User: The target is a bacterial hemerythrin-like domain-containing protein.

Target sequence: MLAQEFTQLFREEHRQVRDLLLDLQQAFERRDNTQAQQIVQRIAELTGPHFRYEEESVYPALIGIFGEEYVSKLLSDHDRVIASARRLVALAQTNPLGEAEVQEARALIRSVLPHVSDCDGLSIMVERLPEEQVSGILATRAHALSEGIDLMRWASEVRQRRVN

Starting minibinder sequence: SSELLREFISEVGENVKNSKEMIDKLIQQIRKKIESFERNGSSSDLEEVIELFISLIKLIENFLENLIDMLLEFLRELERERRRRQ

A model of the two together, with the target as the first chain:
């Protein structure tokens, strides 16, 4: 029951990100800076808490199943997505958008889409965890959502602190 | 266009590669639990093997759903491109 609740929430968040990424691609193709800025901000707001609770709870809990090397790859995927998101923010602010900017944005968006789909399956693995760990994951998610720190701000704080 | 097709195939290839890696890890867990059951004869180990197979089926279903979604979006993109050329 708790694991099914998590799976429903987790997959819905991925679906929302996927839909927003496709909408963002169309906004860039229309060269609509206002829409692109609004959509990329919405993506950052959704993915900030999502990445946070993945890195703070889901990924650590999966080390026992997948090993540290696999989890390290998931963290590297997050670093690539963060870099792409930063570039997409900058492209959305470039006015007017030329063909080169539109094609770069499209390439960045298309490179991120497989990560979103690939991670859906992680919730199925969470179903194999003890109920206490699933409860802890849900509590960590609730905390991340309550703080509501967007992806750019959260990544700056966490990634910079790790280097320091 | 051929650009859209190449993008689609590349995206599918990456999804297949990553899904296979996750499936392989789950199969490793199944093998480990089967070995535990063979050593101990525990009914809880057998129950977990069954649950892991169910999880494997769910994982494959999720992968297929994602492929269908990717195909449907590719077809929508082709239709948008065709309409622009008219």
């Amino acid at each position: 029951m708790l694991a099914q609740e998590f799976t429903q929430l987790f997959r819905e968040e991925h679906r929302q990100v996927r839909d927003l990424l496709l909408d963002l691609q169309q906004a860039f193709e229309r060269r609509d800076n206002t829409q692109a800025q609004q959509i990329v901000q919405r993506i950052a707001e959704l993915t900030g808490p999502h990445f946070r609770y993945e890195e703070e709870s889901v990924y650590p809990a999966l080390i026992g199943i997948f090993g540290e090397e696999y989890v390290s790859k998931l963290l590297s995927d997050h670093d690539r997505v963060i870099a792409s998101a930063r570039r997409l923010v900058a492209l959305a602010q470039t006015n007017p958008l030329g063909e080169a900017e539109v094609q770069e944005a499209r390439a960045l968006i298309r490179s991120v889409l497989p990560h979103v789909s690939d991670c859906d399956g992680l919730s199925i693995m969470v179903e194999r965890l003890p109920e206490e760990q699933v409860s802890g994951i849900l509590a960590t998610r609730a905390h991340a959502l309550s703080e509501g720190i967007d992806l750019m701000r959260w990544a700056s704080e966490v990634r910079q602190r790790r280097v320091n | 266009s051929s650009e859209l097709l190449r993008e689609f195939i590349s995206e599918v290839g990456e999804n297949v590669k990553n899904s296979k890696e996750m499936i392989d890890k789950l199969i490793q867990q199944i093998r480990k639990k089967i070995e535990s059951f063979e050593r101990n004869g525990s009914s809880s180990d057998l129950e977990e093997v069954i649950e892991l197979f169910i999880s494997l089926i769910k994982l494959i279903e999720n992968f297929l759903e994602n492929l269908i979604d990717m195909l449907l979006e590719f077809l929508r993109e082709l239709e948008r491109e065709r309409r622009r050329r008219q």

The structures and outcomes discussed here are computed by a structural model, so they are plausible but have not been measured.

Does D69Q improve the binder's complementarity with the target?

Model: No, predicted binding is essentially unchanged. D69, in the binder's second helix, has a backbone hydrogen bond with target R18, whereas Q69 makes no lasting contact. That bond seems to contribute little, and the starting design remains the baseline.

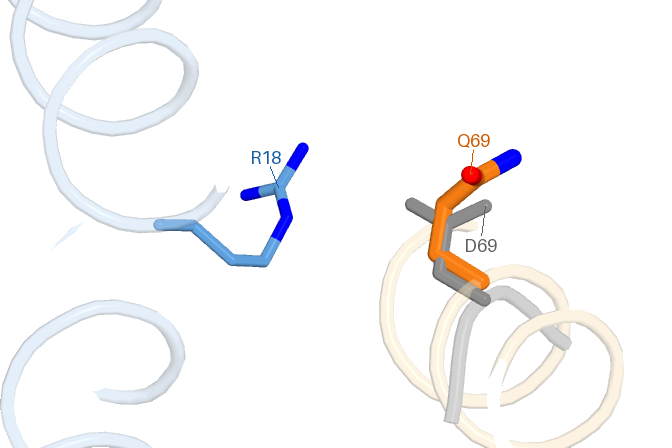
D69Q beside target R18, with the old side chain in gray, the new one in orange and the target in blue. Dashes in these pictures mark polar contacts in a single prediction; the description keeps to bonds found in a majority of the models.

User: In deciding what to keep, should I expect the Q29Y mutant to bind worse than the baseline?

Model: No, it should bind better. Q29, in the binder's first helix, rests against target I65 and hydrogen-bonds to its backbone. Y29 gives up the bond but lies across both G64 and I65. Nearby, binder M22 and K25 gain contact with target Y70, and binder E21 with target K73. The broad ring probably covers this largely nonpolar patch better than an amide does. This mutant becomes the baseline.

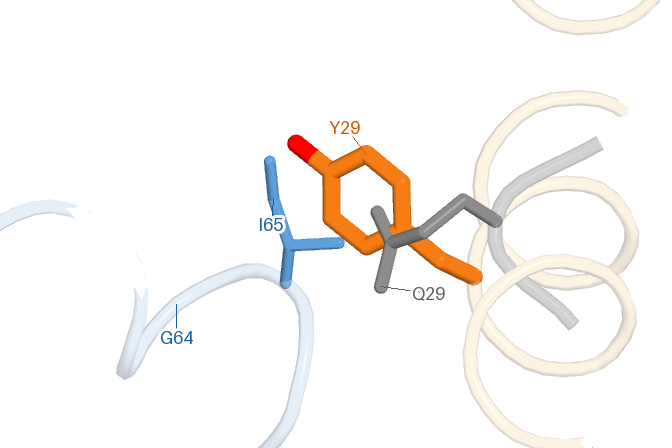
Q29Y with target G64 and I65.

User: I need a binder at least as good as the baseline. Does L4E+E14L+L59A clear that bar?

Model: No, it is predicted to fall short. In the first helix, E4 loses leucine's faint contact with target R106, while L14 sits more firmly on target P114. In the second, L59 lay against target G121 and I124, but A59 only grazes I124. Binder M22 also loses contact with target L22's more distant counterpart L122, and binder E11 stops packing against target R110. Shrinking a hydrophobic contact at 59 is a plausible cause, though the changes cannot be separated.

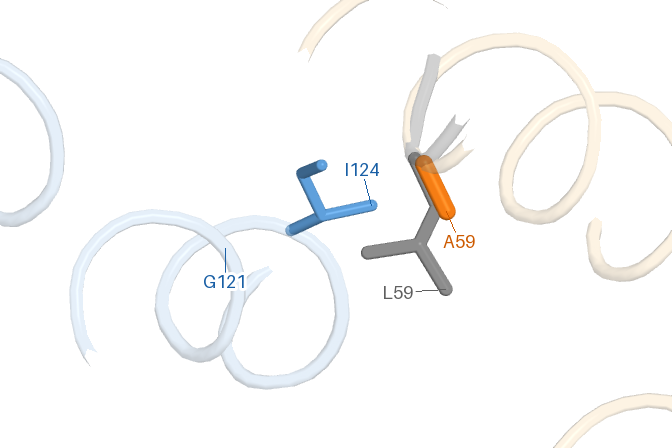
L59A with target G121 and I124.

User: Could L71F give the binder a tighter hold on the target?

Model: No, the modelled hold stays similar. Neither leucine nor phenylalanine at this second-helix position keeps contact with the target, so the larger ring adds nothing to the interface. The baseline keeps L71.

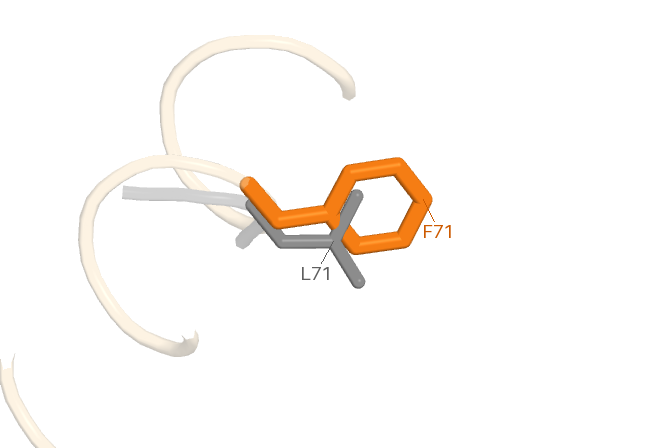
L71F, with no target residue near enough to be drawn.

User: Does S55L+L59W+E77L bind more tightly than the baseline?

Model: No, predicted binding is far weaker. All three changes are in the second helix. In the baseline, S55 touches target R128, L59 rests on G121 and I124, and E77 forms salt bridges with R106 and R110 and a hydrogen bond with target Q25. The mutant cannot be placed reliably on the target, so its contacts are unknown. Crowding at 55 and 59, lost charge pairing at 77, or both could be responsible.

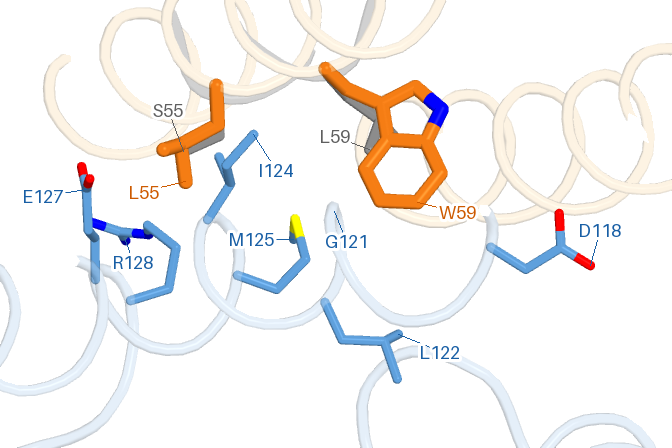
S55L and L59W with target residues including G121, I124, M125 and R128.

User: Is N15T+E51L+E73D a weaker or stronger partner for the target?

Model: Stronger, the predictions suggest. In the first helix, T15 keeps asparagine's hydrogen bond to target D118 and also packs against it. In the second, L51 still leans on target R128, whose salt bridge passes from binder E51 to binder E48. D73 trades contact with target L22 for a salt bridge to R110, which binder E77 lets go. Binder E7 and E11 gain packing on target R110 and P114, respectively.

The binder seems to add packing while still supplying acidic partners for the arginines, but no single change can be credited. All three are carried into the new baseline.

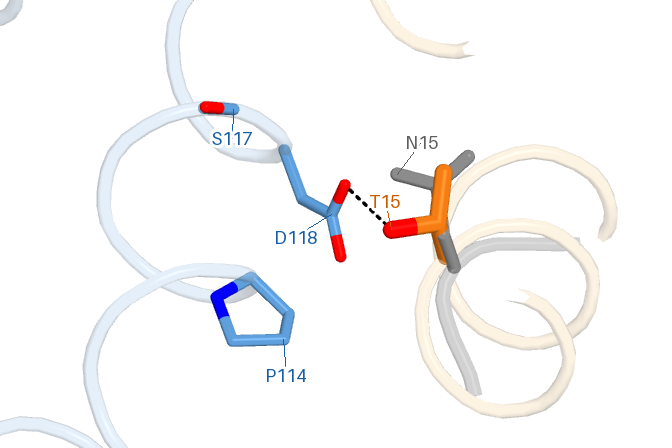
N15T with target P114, S117 and D118.

User: Does E7D improve the fit at the interface?

Model: No, predicted binding worsens. E7, in the first helix, forms a salt bridge with target R106 and lies against R110, while the shorter D7 keeps only the bridge. Binder D73 switches from target R110 to R18, and binder E21 loses its salt bridge with target K73. The charge is the same, so glutamate's reach may help keep the wider network of pairs in place.

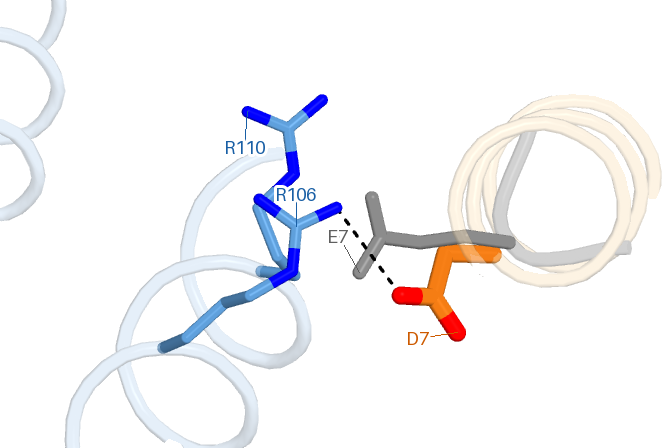
E7D with target R106 and R110.

User: Should E7D+N66K+D69Q bind worse than the baseline?

Model: Yes, it is expected to be worse. D7 again keeps target R106 but loses R110. In the second helix, K66 preserves asparagine's packing and backbone hydrogen bond with target S117 and adds a salt bridge to D118, while Q69 loses a marginal contact with target R18. Binder E77 replaces D73 as the partner of target R110. E7D was unfavorable alone and may account for the result; the new bridge does not rescue it.

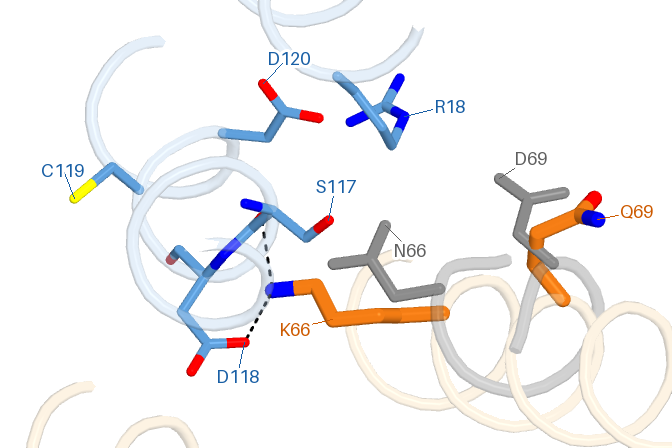
N66K and D69Q with target residues including R18, S117 and D118.

User: Is Y29K+E48V+E77R at least as good as the baseline?

Model: No, it falls short in the predictions. K29 exchanges the ring's packing on target I65 for a hydrogen bond to the backbone of G64. V48, in the second helix, loses the salt bridge to target R128. R77 puts a positive charge beside target R106 and R110, where glutamate had paired with R106. Each change could plausibly hurt, and a new bridge from binder E3 to R106 does not make up the difference.

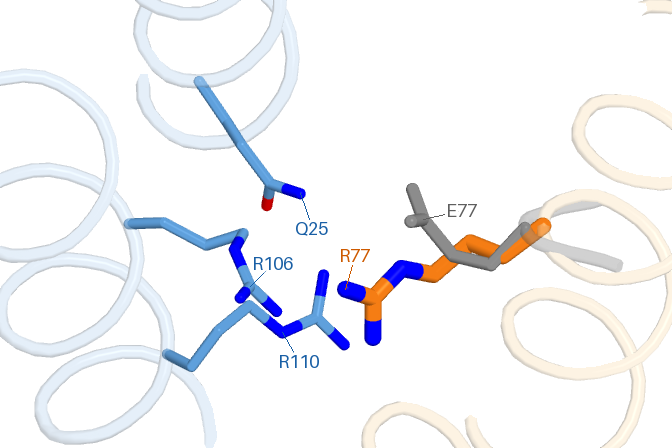
E77R with target Q25, R106 and R110.

User: Could L4I tighten the binder's hold?

Model: No, the computed hold is much the same. Either side chain, near the start of the first helix, only brushes target R106. Binder E77 gains a salt bridge to target R110, while binder E7 stops packing on it, so losing that packing need not be costly by itself. L4 stays.

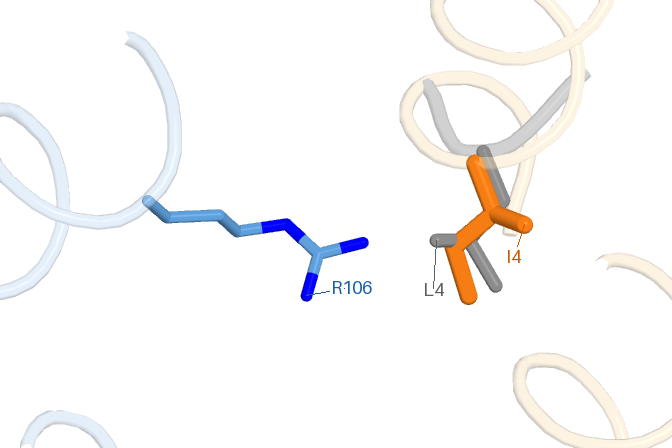
L4I with target R106.

User: Does the K25R mutant bind the target more tightly than the baseline?

Model: No, predicted binding is essentially unchanged. K25, in the first helix, lies along target F66 and Y70. R25 does too, adding a hydrogen bond to the F66 backbone and a salt bridge to target E69. These polar contacts may compete with water and so yield little. The baseline keeps lysine.

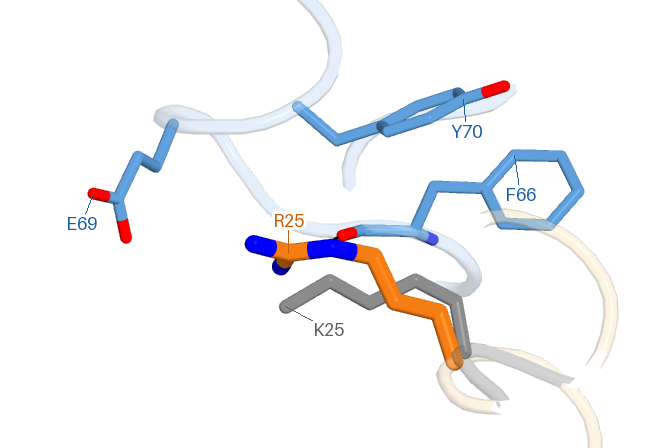
K25R with target F66, E69 and Y70.

User: Does E3L make a weaker or stronger partner?

Model: Apparently neither, going by the predictions. E3, at the tip of the first helix, has no stable target contact, and L3 only skims target Q103. Binder E7 slips off target R110, again without evident cost. Position 3 seems too peripheral for leucine to help, and the baseline stands.

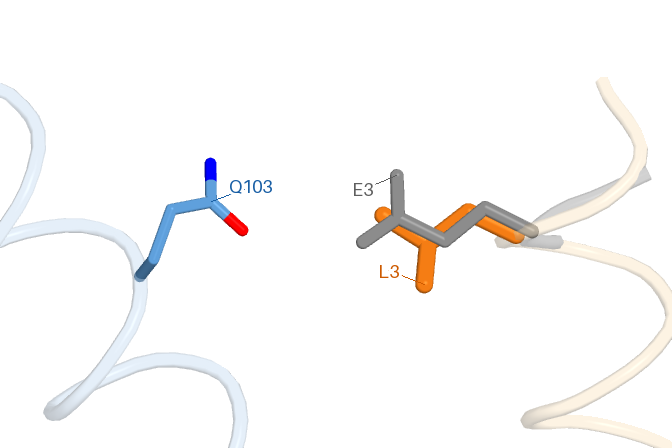
E3L with target Q103.

User: Does Y29M+L51F+L52N improve complementarity with the target?

Model: No, modelled binding worsens. M29 keeps contact with target I65 and also reaches M125. In the second helix, F51 packs on target R128 as leucine did, while N52 replaces packing on R128 with a hydrogen bond. These contacts do not clearly explain the decline. Losing the ring at 29 or the nonpolar side chain at 52 might contribute.

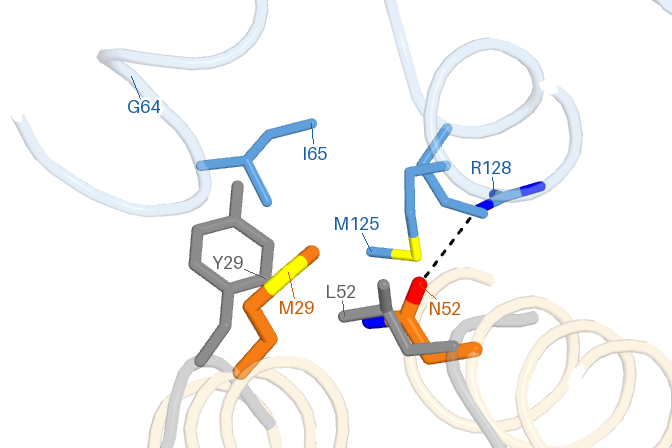
Y29M and L52N with target G64, I65, M125 and R128.

User: Would E7A+K25F+R76E bind worse than the baseline?

Model: Yes, worse, according to the predictions. A7 touches target R110 but cannot form the salt bridge with R106. F25 rests on target F66 and Y70 as lysine did. E76, in the second helix, removes a like-charge encounter with target R18 but makes no steady contact. Elsewhere, binder T15 loses its hold on target D118, and binder D73 moves from target R110 to R18. The lost polar contacts may outweigh the relieved repulsion, though no one change can be blamed.

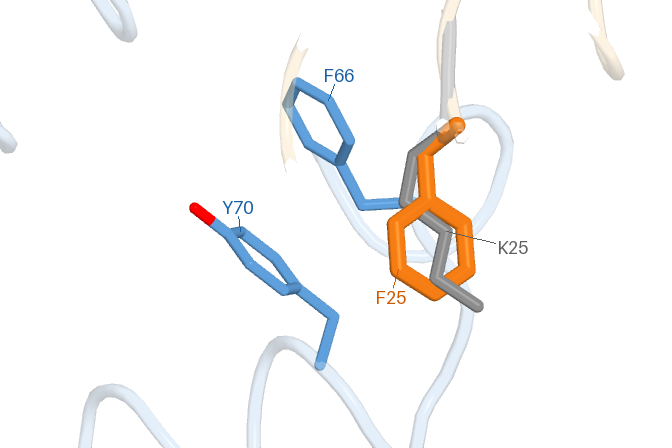
K25F with target F66 and Y70.

User: Does K25Y meet the bar set by the baseline?

Model: Yes, it is predicted to match it. Y25 packs against target F66 and Y70, just as lysine does. Lysine's long hydrocarbon stem apparently covers these rings well enough, so the baseline is kept.

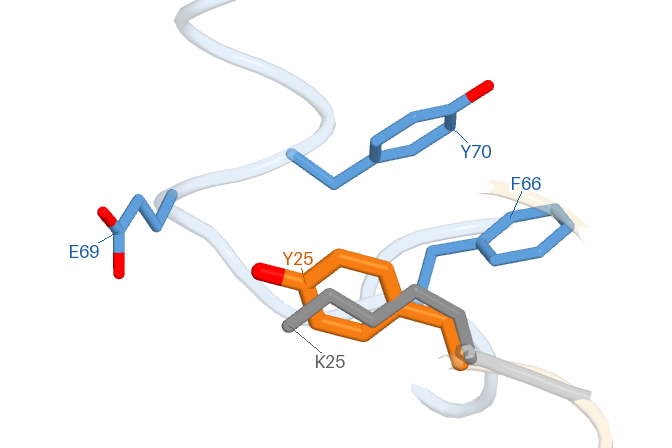
K25Y with target F66, E69 and Y70.

User: Which design is best overall, and what does this target want from a binder?

Model: The best carries N15T+Q29Y+E51L+E73D. It is predicted to bind far better than the starting design, with a confidently modelled interface.

Final sequence: SSELLREFISEVGETVKNSKEMIDKLIQYIRKKIESFERNGSSSDLEEVILLFISLIKLIENFLENLIDMLLDFLRELERERRRRQ

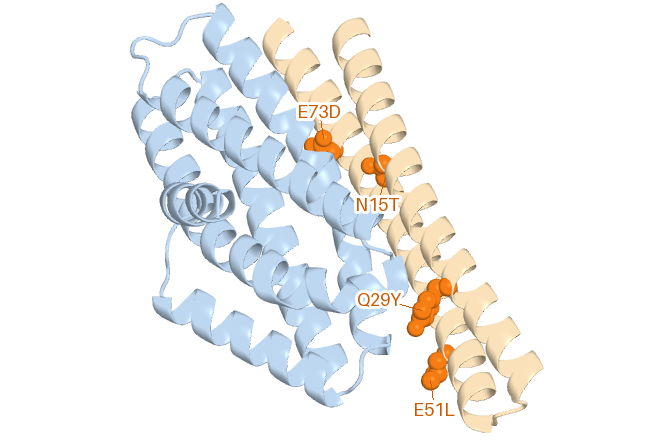
The final complex, with the target in pale blue, the binder in pale orange and side chains that differ from the start as orange spheres.

The predictions favor nonpolar cover for the target's hydrophobic patch. Binder Y29 on target I65 gives the clearest single gain. Binder M22, L26 and L59 cover target F66, G121, L122, I124 and M125, and leucine looks safest at 59, although smaller and larger residues appeared only in combinations. Position 25 accepts lysine, arginine or tyrosine.

They also favor acidic partners for the target's basic residues: binder E7 and E77 for R106, E11 and D73 for R110, E21 for K73, and E48 for R128, which binder L51 and L52 also pack against. Binder T15 and N18 hydrogen-bond to target D118, and binder N66 to the backbone of target S117.

They argue against shortening E7 and, less certainly, against positive charge at 77 or extra bulk at 55 and 59. Little is expected from the changes tried at binder positions 3, 4, 69 and 71, and an added salt bridge does not by itself mean better predicted binding.